The target was a type II toxin-antitoxin system RelE/ParE family toxin from Marinimicrobium.

Target sequence: MSSKNVKAVRITPRAKNDLRDIWQYGAETWGEDQADTYFNTLFEAMEGLALEPGKGRTRPELLSQCSSYICGTHIIYYRERSNAVEILGVLHQRMDALSQLVKP

Starting minibinder sequence: MSEEERLRRRAKRLIKAFAKRNPRYKDMYEVLAEFDFDDFEEMLNAAIIARRIYERYGIEAVRQALEAYREYKRLKRRR

Computed backbone of the complex, before any changes:
């Protein structure tokens, strides 16, 4: 059984801002406890992607080696590297990934 | 209270919530909660690595790794 599956997570500046905005919106809308609970699901999803990067859907139309993973009402966009999973963005499911991540 | 301190407190609350939701790893997450992570990326990577150490070597190895990491960060800041 292979034991070499652990990759670091790298979070782009865009994705860091996405995560901050998601928490802030949830805290303002439903309170800090609900925002924390939802943020925990995002955190667990990213941890899971570090362990199993291949479980998302490939999205080559966005960027080479880009994949997406649905978590709650958001979609985590990421790219698998040799030693890391790079989180490119965390977008609400109604947002257009092409315009948000590729074309400003 | 500064916004940086507010964010660090939120990070600690998130880790403590993980401890409650994950009783198998409760002591690991409690040890992580005592660490002052600079941001969520650092926290997430620390949790990933700590879980691997914990599963193979147990809680004392996690404590030792975090203490070594804290000292490493302290020495780098002095440069």
């Amino acid at each position: 059984m292979s034991s070499k599956n652990v990759k670091a997570v790298r979070i782009t500046p865009r994705a860091k801002n996405d995560l901050r905005d998601i928490w802030q919106y949830g805290a303002e809308t439903w309170g800090e406890d609900q925002a924390d609970t939802y943020f925990n699901t995002l955190f667990e999803a990213m941890e899971g992607l570090a362990l199993e990067p291949g479980k998302g859907r490939t999205r080559p139309e966005l960027l080479s080696q880009c994949s997406s993973y649905i978590c709650g009402t958001h979609i985590i966009y990421y790219r698998e590297r040799s030693n890391a999973v790079e989180i490119l963005g965390v977008l609400h499911q109604r947002m257009d990934a092409l315009s948000q991540l590729v074309k400003p | 209270m500064s916004e940086e301190e507010r964010l660090r407190r939120r990070a600690k609350r998130l880790i403590k919530a993980f401890a409650k939701r994950n009783p198998r790893y409760k002591d690991m997450y409690e040890v992580l909660a005592e660490f002052d992570f600079d941001d969520f990326e650092e926290m997430l990577n620390a949790a990933i690595i700590a879980r691997r150490i914990y599963e193979r070597y147990g809680i004392e190895a996690v404590r030792q790794a975090l203490e070594a990491y804290r000292e490493y960060k302290r020495l780098k800041r002095r440069r």

Every structure and binding outcome described here was predicted by computation, and none was measured.

The first variant carried E41→F in binder helix 3, where the glutamate had lain against target R10 and I11, hydrogen-bonded to the I11 backbone and formed a salt bridge with target K16. Predicted binding after the edit was reduced, and the starting design remained the incumbent. The variant could not be placed reliably on the target, perhaps because a phenyl ring supplies neither charge pairing nor hydrogen bonding.

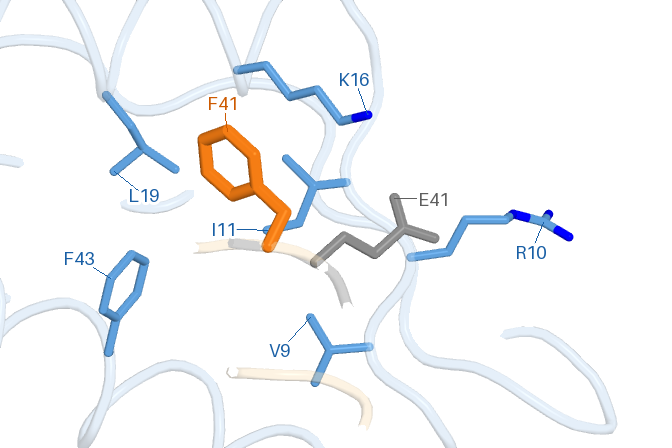
Binder E41→F beside target V9, R10, I11 and K16, with the old side chain gray, the new one orange and target residues blue. Here and below, any dashes link polar atoms that lie close in one sampled model; some don't hold up in repeat predictions, and the text doesn't count them.

N45→I replaced a helix 3 asparagine that touched target A8 and V9 and hydrogen-bonded to the V9 backbone. Carrying it, the binder was expected to attach less firmly, and the edit was dropped. No dependable binding arrangement emerged. An isoleucine side chain cannot hydrogen-bond, so a polar group on the target strand probably lost its partner.

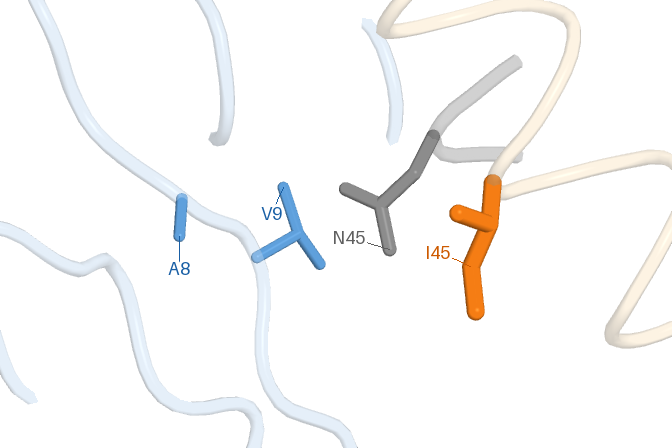
Binder N45→I beside target A8 and V9.

R13→K altered a helix 1 arginine that formed salt bridges with target E32 and D36. The prediction amounted to a neutral change, and the incumbent stood. Lysine paired with target D33 and D36, while binder E3 lost its bridge to target R20. Either positive side chain apparently suited this acidic patch.

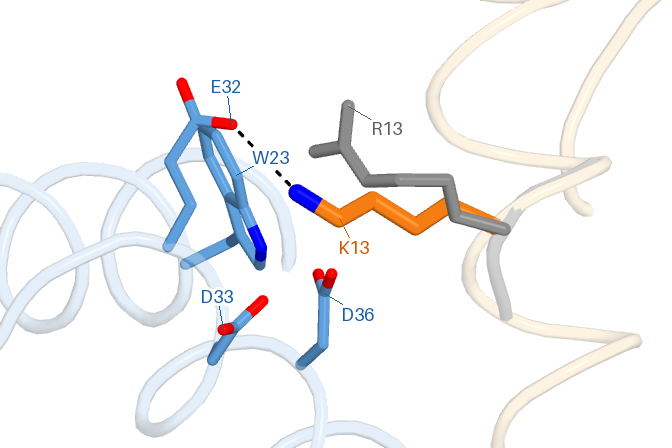
Binder R13→K near target W23, E32, D33 and D36.

A19→P + A61→G + A68→L changed one alanine in helix 1 and two in helix 4, none in steady contact with the target. Modelled binding was essentially unchanged, and the edits were not kept. The new residues also stayed off the interface, which may explain why even proline and glycine, both unfavorable in helices, were tolerated.

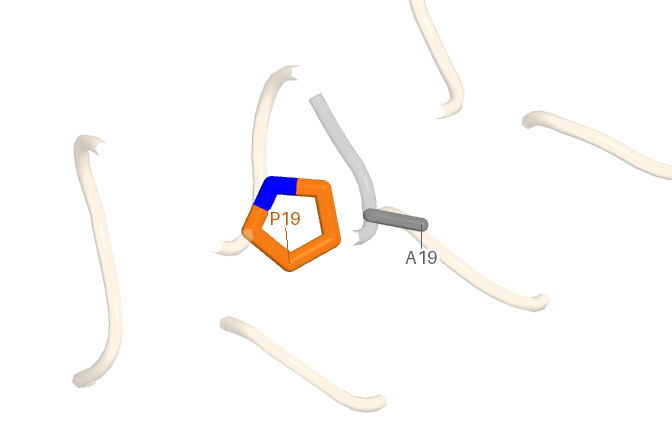
Binder A19→P, with no target residue near enough to draw.

L7→G removed a helix 1 side chain that had no persistent target contact. The binder was predicted to attach with about equal firmness, so leucine stayed. Glycine made no steady contact either. Elsewhere, binder R13 and F40 reached target W23 and L19, respectively, and binder L44 left target E47, with little apparent net effect.

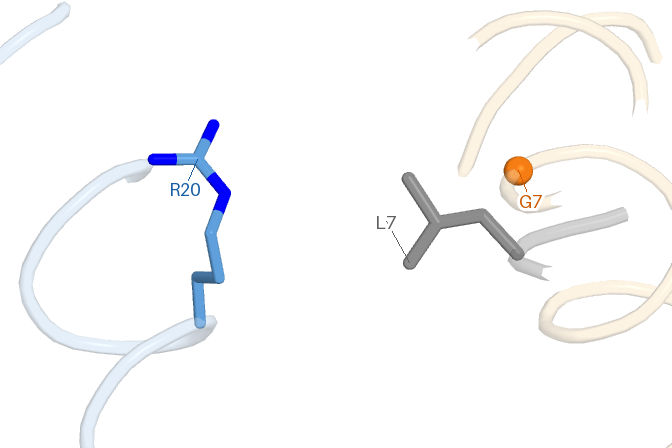
Binder L7→G near target R20.

I48→L altered a helix 3 residue resting against target E47. In sum, the computed change was neutral, and it was not adopted. Leucine touched both E47 and A50 of the target, but binder E3, L44 and A47 lost their respective contacts with target R20, M46 and F43. The gain and the losses may have offset each other.

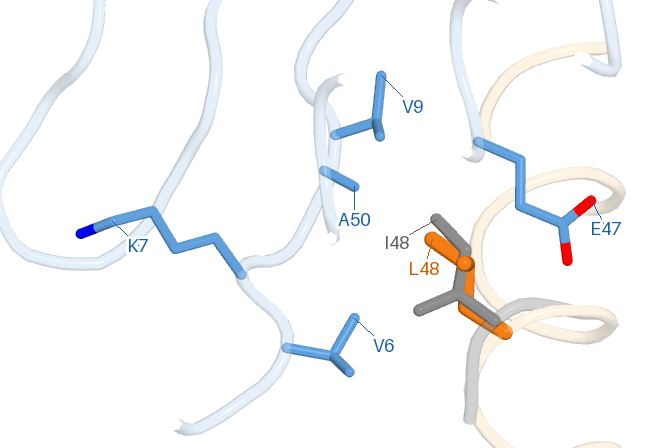
Binder I48→L among target V6, K7, V9, E47 and A50.

L44→M changed the helix 3 leucine seated among target V9, F43, M46 and E47. Predicted binding remained about the same, leaving the incumbent in place. Methionine retained all these neighbors except E47, suggesting that another nonpolar side chain could serve in this largely hydrophobic patch.

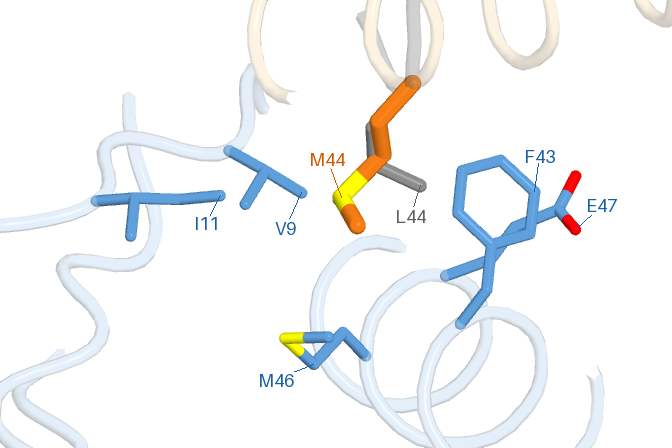
Binder L44→M among target V9, I11, F43, M46 and E47.

R13→P + L44→R + R52→T replaced the arginine paired with target E32 and D36, the leucine in that hydrophobic patch, and a helix 3 arginine touching target V6. With these edits the binder was expected to hold less firmly, and they were discarded. Its position on the target was too uncertain to assign contacts. A proline within helix 1 or a charge among nonpolar residues could each have done harm, but no edit was tested alone.

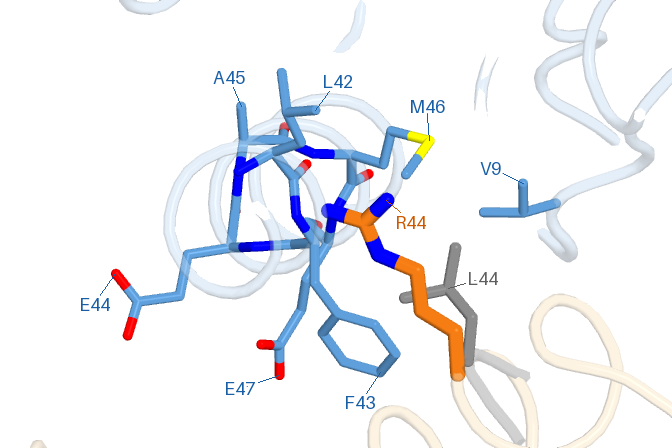
Binder L44→R, laid onto the earlier design's pose, near target V9, F43, M46 and E47.

F18→R replaced a helix 1 phenylalanine lying against target N40, F43 and E44. The predicted result was a large improvement, and the variant became the incumbent. Arginine formed salt bridges with target E44 and E47 and a hydrogen bond with N40. Binder L14 gained contacts with target N40 and F43, including a backbone hydrogen bond to N40, although binder L44 lost target V9 and M46. A long, positive hydrogen-bond donor probably matched this acidic, polar face of the target helix better than an aromatic ring.

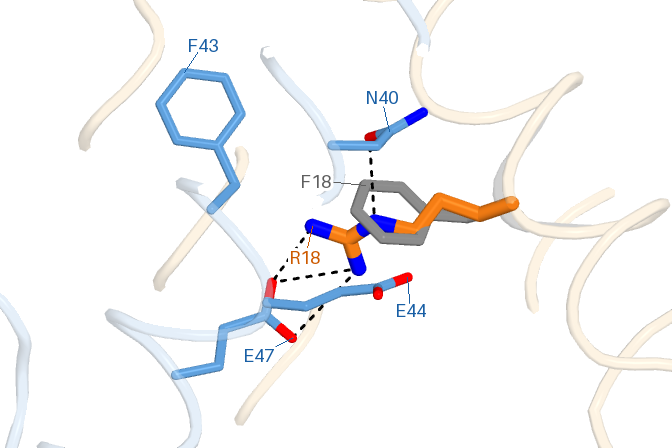
Binder F18→R beside target N40, F43, E44 and E47.

N22→E changed a binder loop residue that only grazed target E44. Computed binding was reduced, and asparagine was retained. The glutamate found no steady partner, binder R18 lost its hydrogen bond to target N40, and binder L14 left target F43, although binder L44 regained its earlier packing. Repulsion from target E44 was a plausible cause.

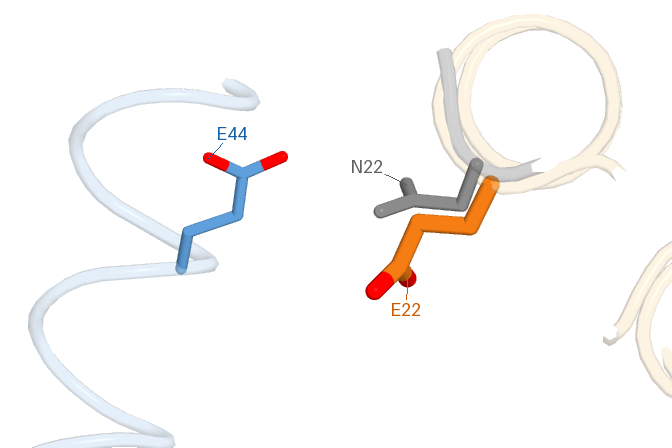
Binder N22→E near target E44.

A17→L + E41→D + L44→D altered a helix 1 alanine that brushed target N40, the glutamate against target R10 and I11, and the leucine against target F43 and E47. The binder was predicted to attach far less firmly, and the incumbent stood. No reliable complex was obtained. Aspartate may have been too short at position 41, or ill suited at position 44 to nonpolar and acidic neighbors, but the contributions could not be separated.

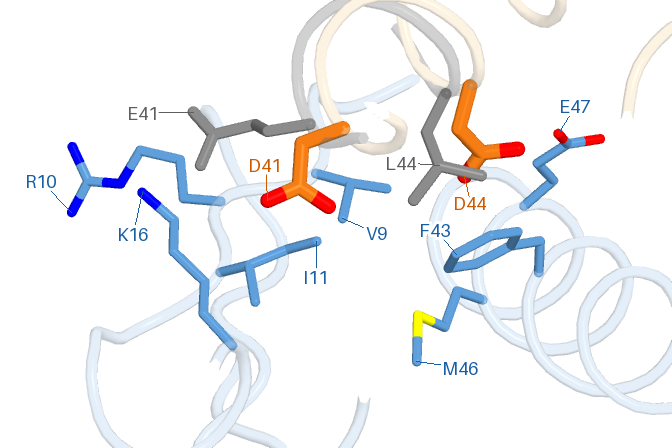
Binder L44→D and E41→D, laid onto the earlier design's pose, near target V9, R10, I11, K16, F43 and E47.

R10→L + K26→R + F40→P replaced a helix 1 arginine touching target W23 and F39, a helix 2 lysine without steady contact, and a helix 3 phenylalanine touching target F39 and F43. The modelled outcome was an improvement, and all three edits were carried forward. Binder L10 kept target F39, binder P40 kept target F43, and R26 stayed off the interface. Binder E41 regained its salt bridge with target K16, and binder L44 its packing with target V9 and M46, while binder R13 lost target E32. Smaller side chains may have let helix 3 settle better, and proline is often tolerated near the start of a helix, but no single edit could be credited.

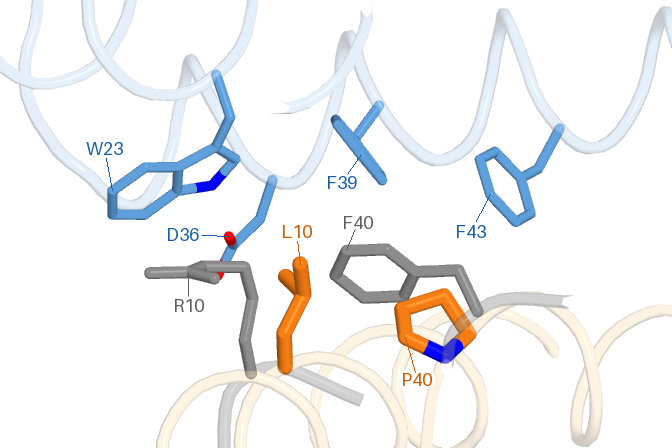
Binder R10→L and F40→P near target W23, D36, F39 and F43.

R21→K + Y29→E + E41→Q changed a helix 1 arginine engaging target N40, T41 and E44, a helix 2 tyrosine grazing target E47, and the glutamate engaging target I11 and K16. Predicted binding was greatly reduced, and the variant was set aside. Binder K21 kept only the salt bridge to E44, and E29 made no steady contact. Binder Q41 kept the hydrogen bond to the I11 backbone but lost the K16 bridge, and binder L14 and R18 lost their hydrogen bonds to target N40. The thinner polar network and an added negative charge near target E47 may both have contributed.

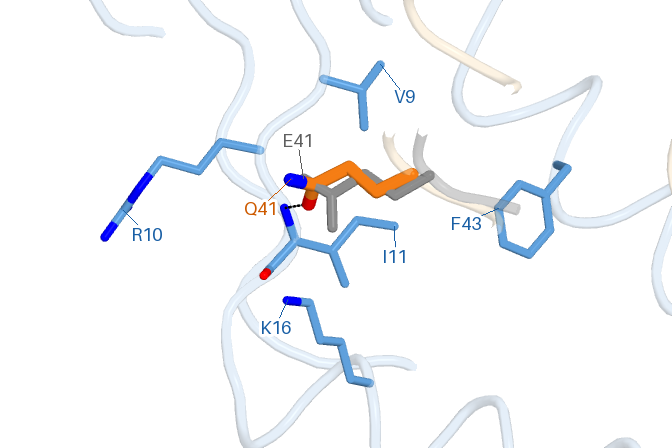
Binder E41→Q beside target V9, R10, I11 and K16.

E3→D shortened a helix 1 glutamate in marginal contact with target R20. Carrying it, the binder was expected to attach less firmly, so glutamate stayed. Aspartate had no steady contact, and the hydrogen bonds from binder R21 to target T41 and from binder N22 to target E44 disappeared. The local contacts did not explain these distant losses.

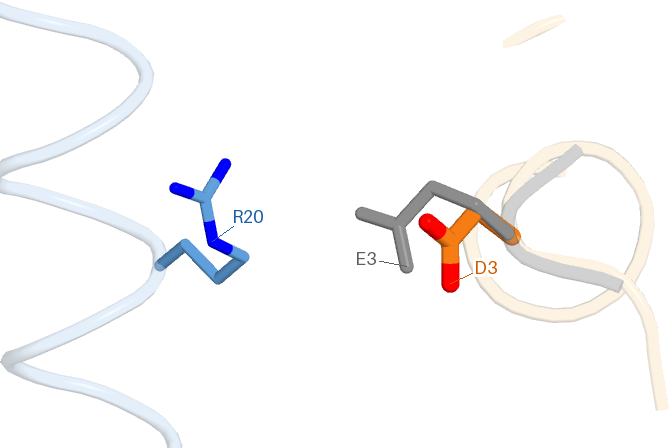
Binder E3→D near target R20.

L14→I + P40→Y + R52→K replaced the helix 1 leucine against target D36, F39 and N40, the proline against target F43, and the arginine against target V6. The prediction was a large setback, and none of the edits was kept. Binder I14 traded target D36 for F43 and lost the backbone hydrogen bond to N40. Binder Y40 spread across target I11, L19, F39 and F43, and K52 still touched V6, but binder R21 and N22 lost their hydrogen bonds. Added bulk or altered branching may have displaced helix 1 at a cost that the extra packing did not repay.

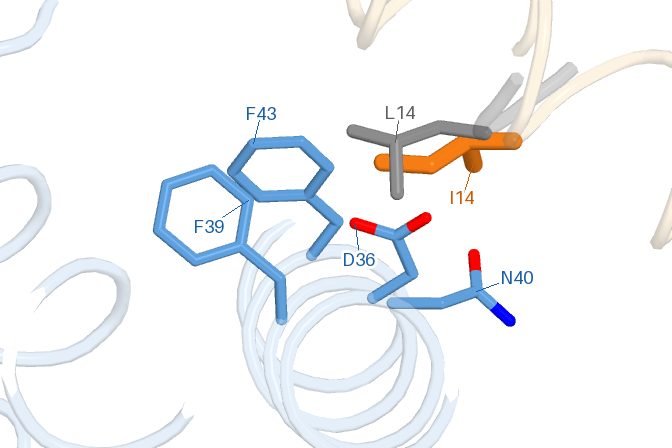
Binder L14→I beside target D36, F39, N40 and F43.

L44→V shortened the leucine lying among target V9, F43, M46 and E47. Predicted binding improved, and this variant became the incumbent. Valine kept all these neighbors except M46. Binder L14 gained packing with target F43, and binder R18 with target N40 and E44, while binder E41 lost its hydrogen bond to the target I11 backbone. Because methionine had been neutral in an earlier background, the benefit plausibly came from a smaller nonpolar side chain letting helix 1 sit closer.

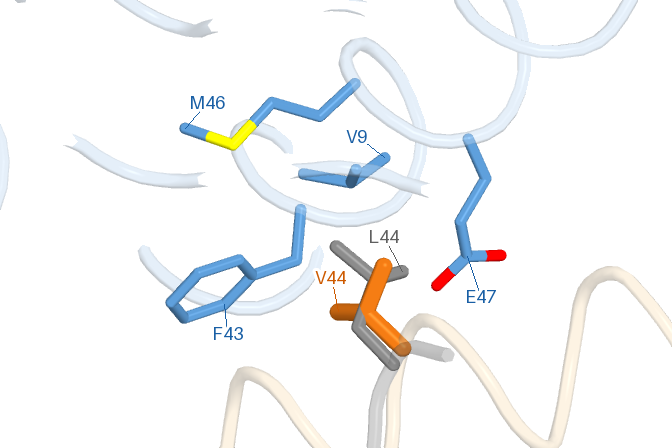
Binder L44→V among target V9, F43, M46 and E47.

N22→H replaced the loop asparagine, which by then hydrogen-bonded to target E44. The binder was modelled as attaching with about equal firmness, and the incumbent stood. Histidine preserved that bond and also leaned against E44, while binder R52 lost target K4. Together with the glutamate result, this suggested that position 22 suited a hydrogen-bond donor better than an acid.

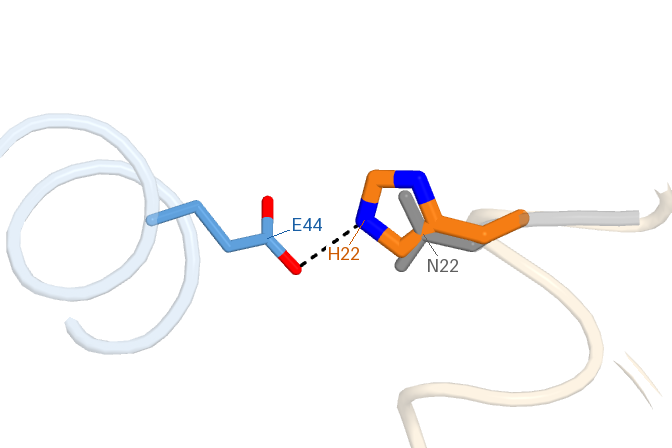
Binder N22→H near target E44.

L7→V + R51→K + R52→A changed the noncontacting helix 1 leucine, a helix 3 arginine grazing target L51, and the arginine that touched target K4 and V6 and hydrogen-bonded to the K4 backbone. The computed result was a setback, and the edits were dropped. None of the new residues made steady contact, and binder R21 and N22 lost their hydrogen bonds, although binder E41 regained its bond to target I11. Losing the hold on the target's N-terminal loop was a likely contributor, though R52→A was not tested alone.

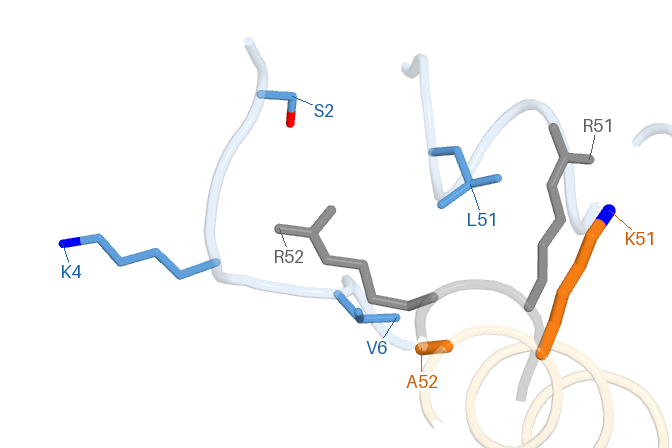
Binder R52→A and R51→K near target S2, K4, V6 and L51.

The best design overall carried R10→L + F18→R + K26→R + F40→P + L44→V. It was predicted to bind far better than the starting design, and its interface was modelled with confidence.

Final sequence: MSEEERLRRLAKRLIKARAKRNPRYRDMYEVLAEFDFDDPEEMVNAAIIARRIYERYGIEAVRQALEAYREYKRLKRRR

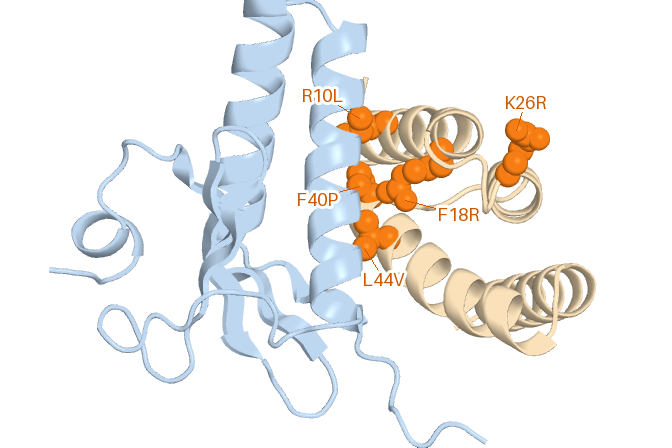
The final complex, with the target pale blue, the binder pale orange and side chains that differ from the start shown as orange spheres.

Against this target, the predictions favored positive charges and hydrogen-bond donors along helix 1 and the following loop, facing the acidic target helix. The clearest gain came from arginine at binder position 18, which reached target N40, E44 and E47. It was accompanied by arginine or lysine at 13 for target D36, arginine at 21 for target T41 and E44, and asparagine or histidine at 22. Around target V9, F39 and F43, the favored design used nonpolar residues of modest size, namely binder L10, L14, P40 and V44, although only the valine was tested alone. Helix 3 held the target's N-terminal strand and its surroundings through polar side chains, with binder E41 pairing with target K16, and binder N45 and R52 bonding to the backbones of target V9 and K4.

The predictions disfavored hydrophobic replacements at binder positions 41 and 45, an acid at 22 and, for unclear reasons, aspartate at 3. On the weaker evidence of combined edits, they also argued against a charge at 44, a shortened or neutralized side chain at 41, tyrosine at 40 alongside isoleucine at 14, and truncation of the arginine at 52.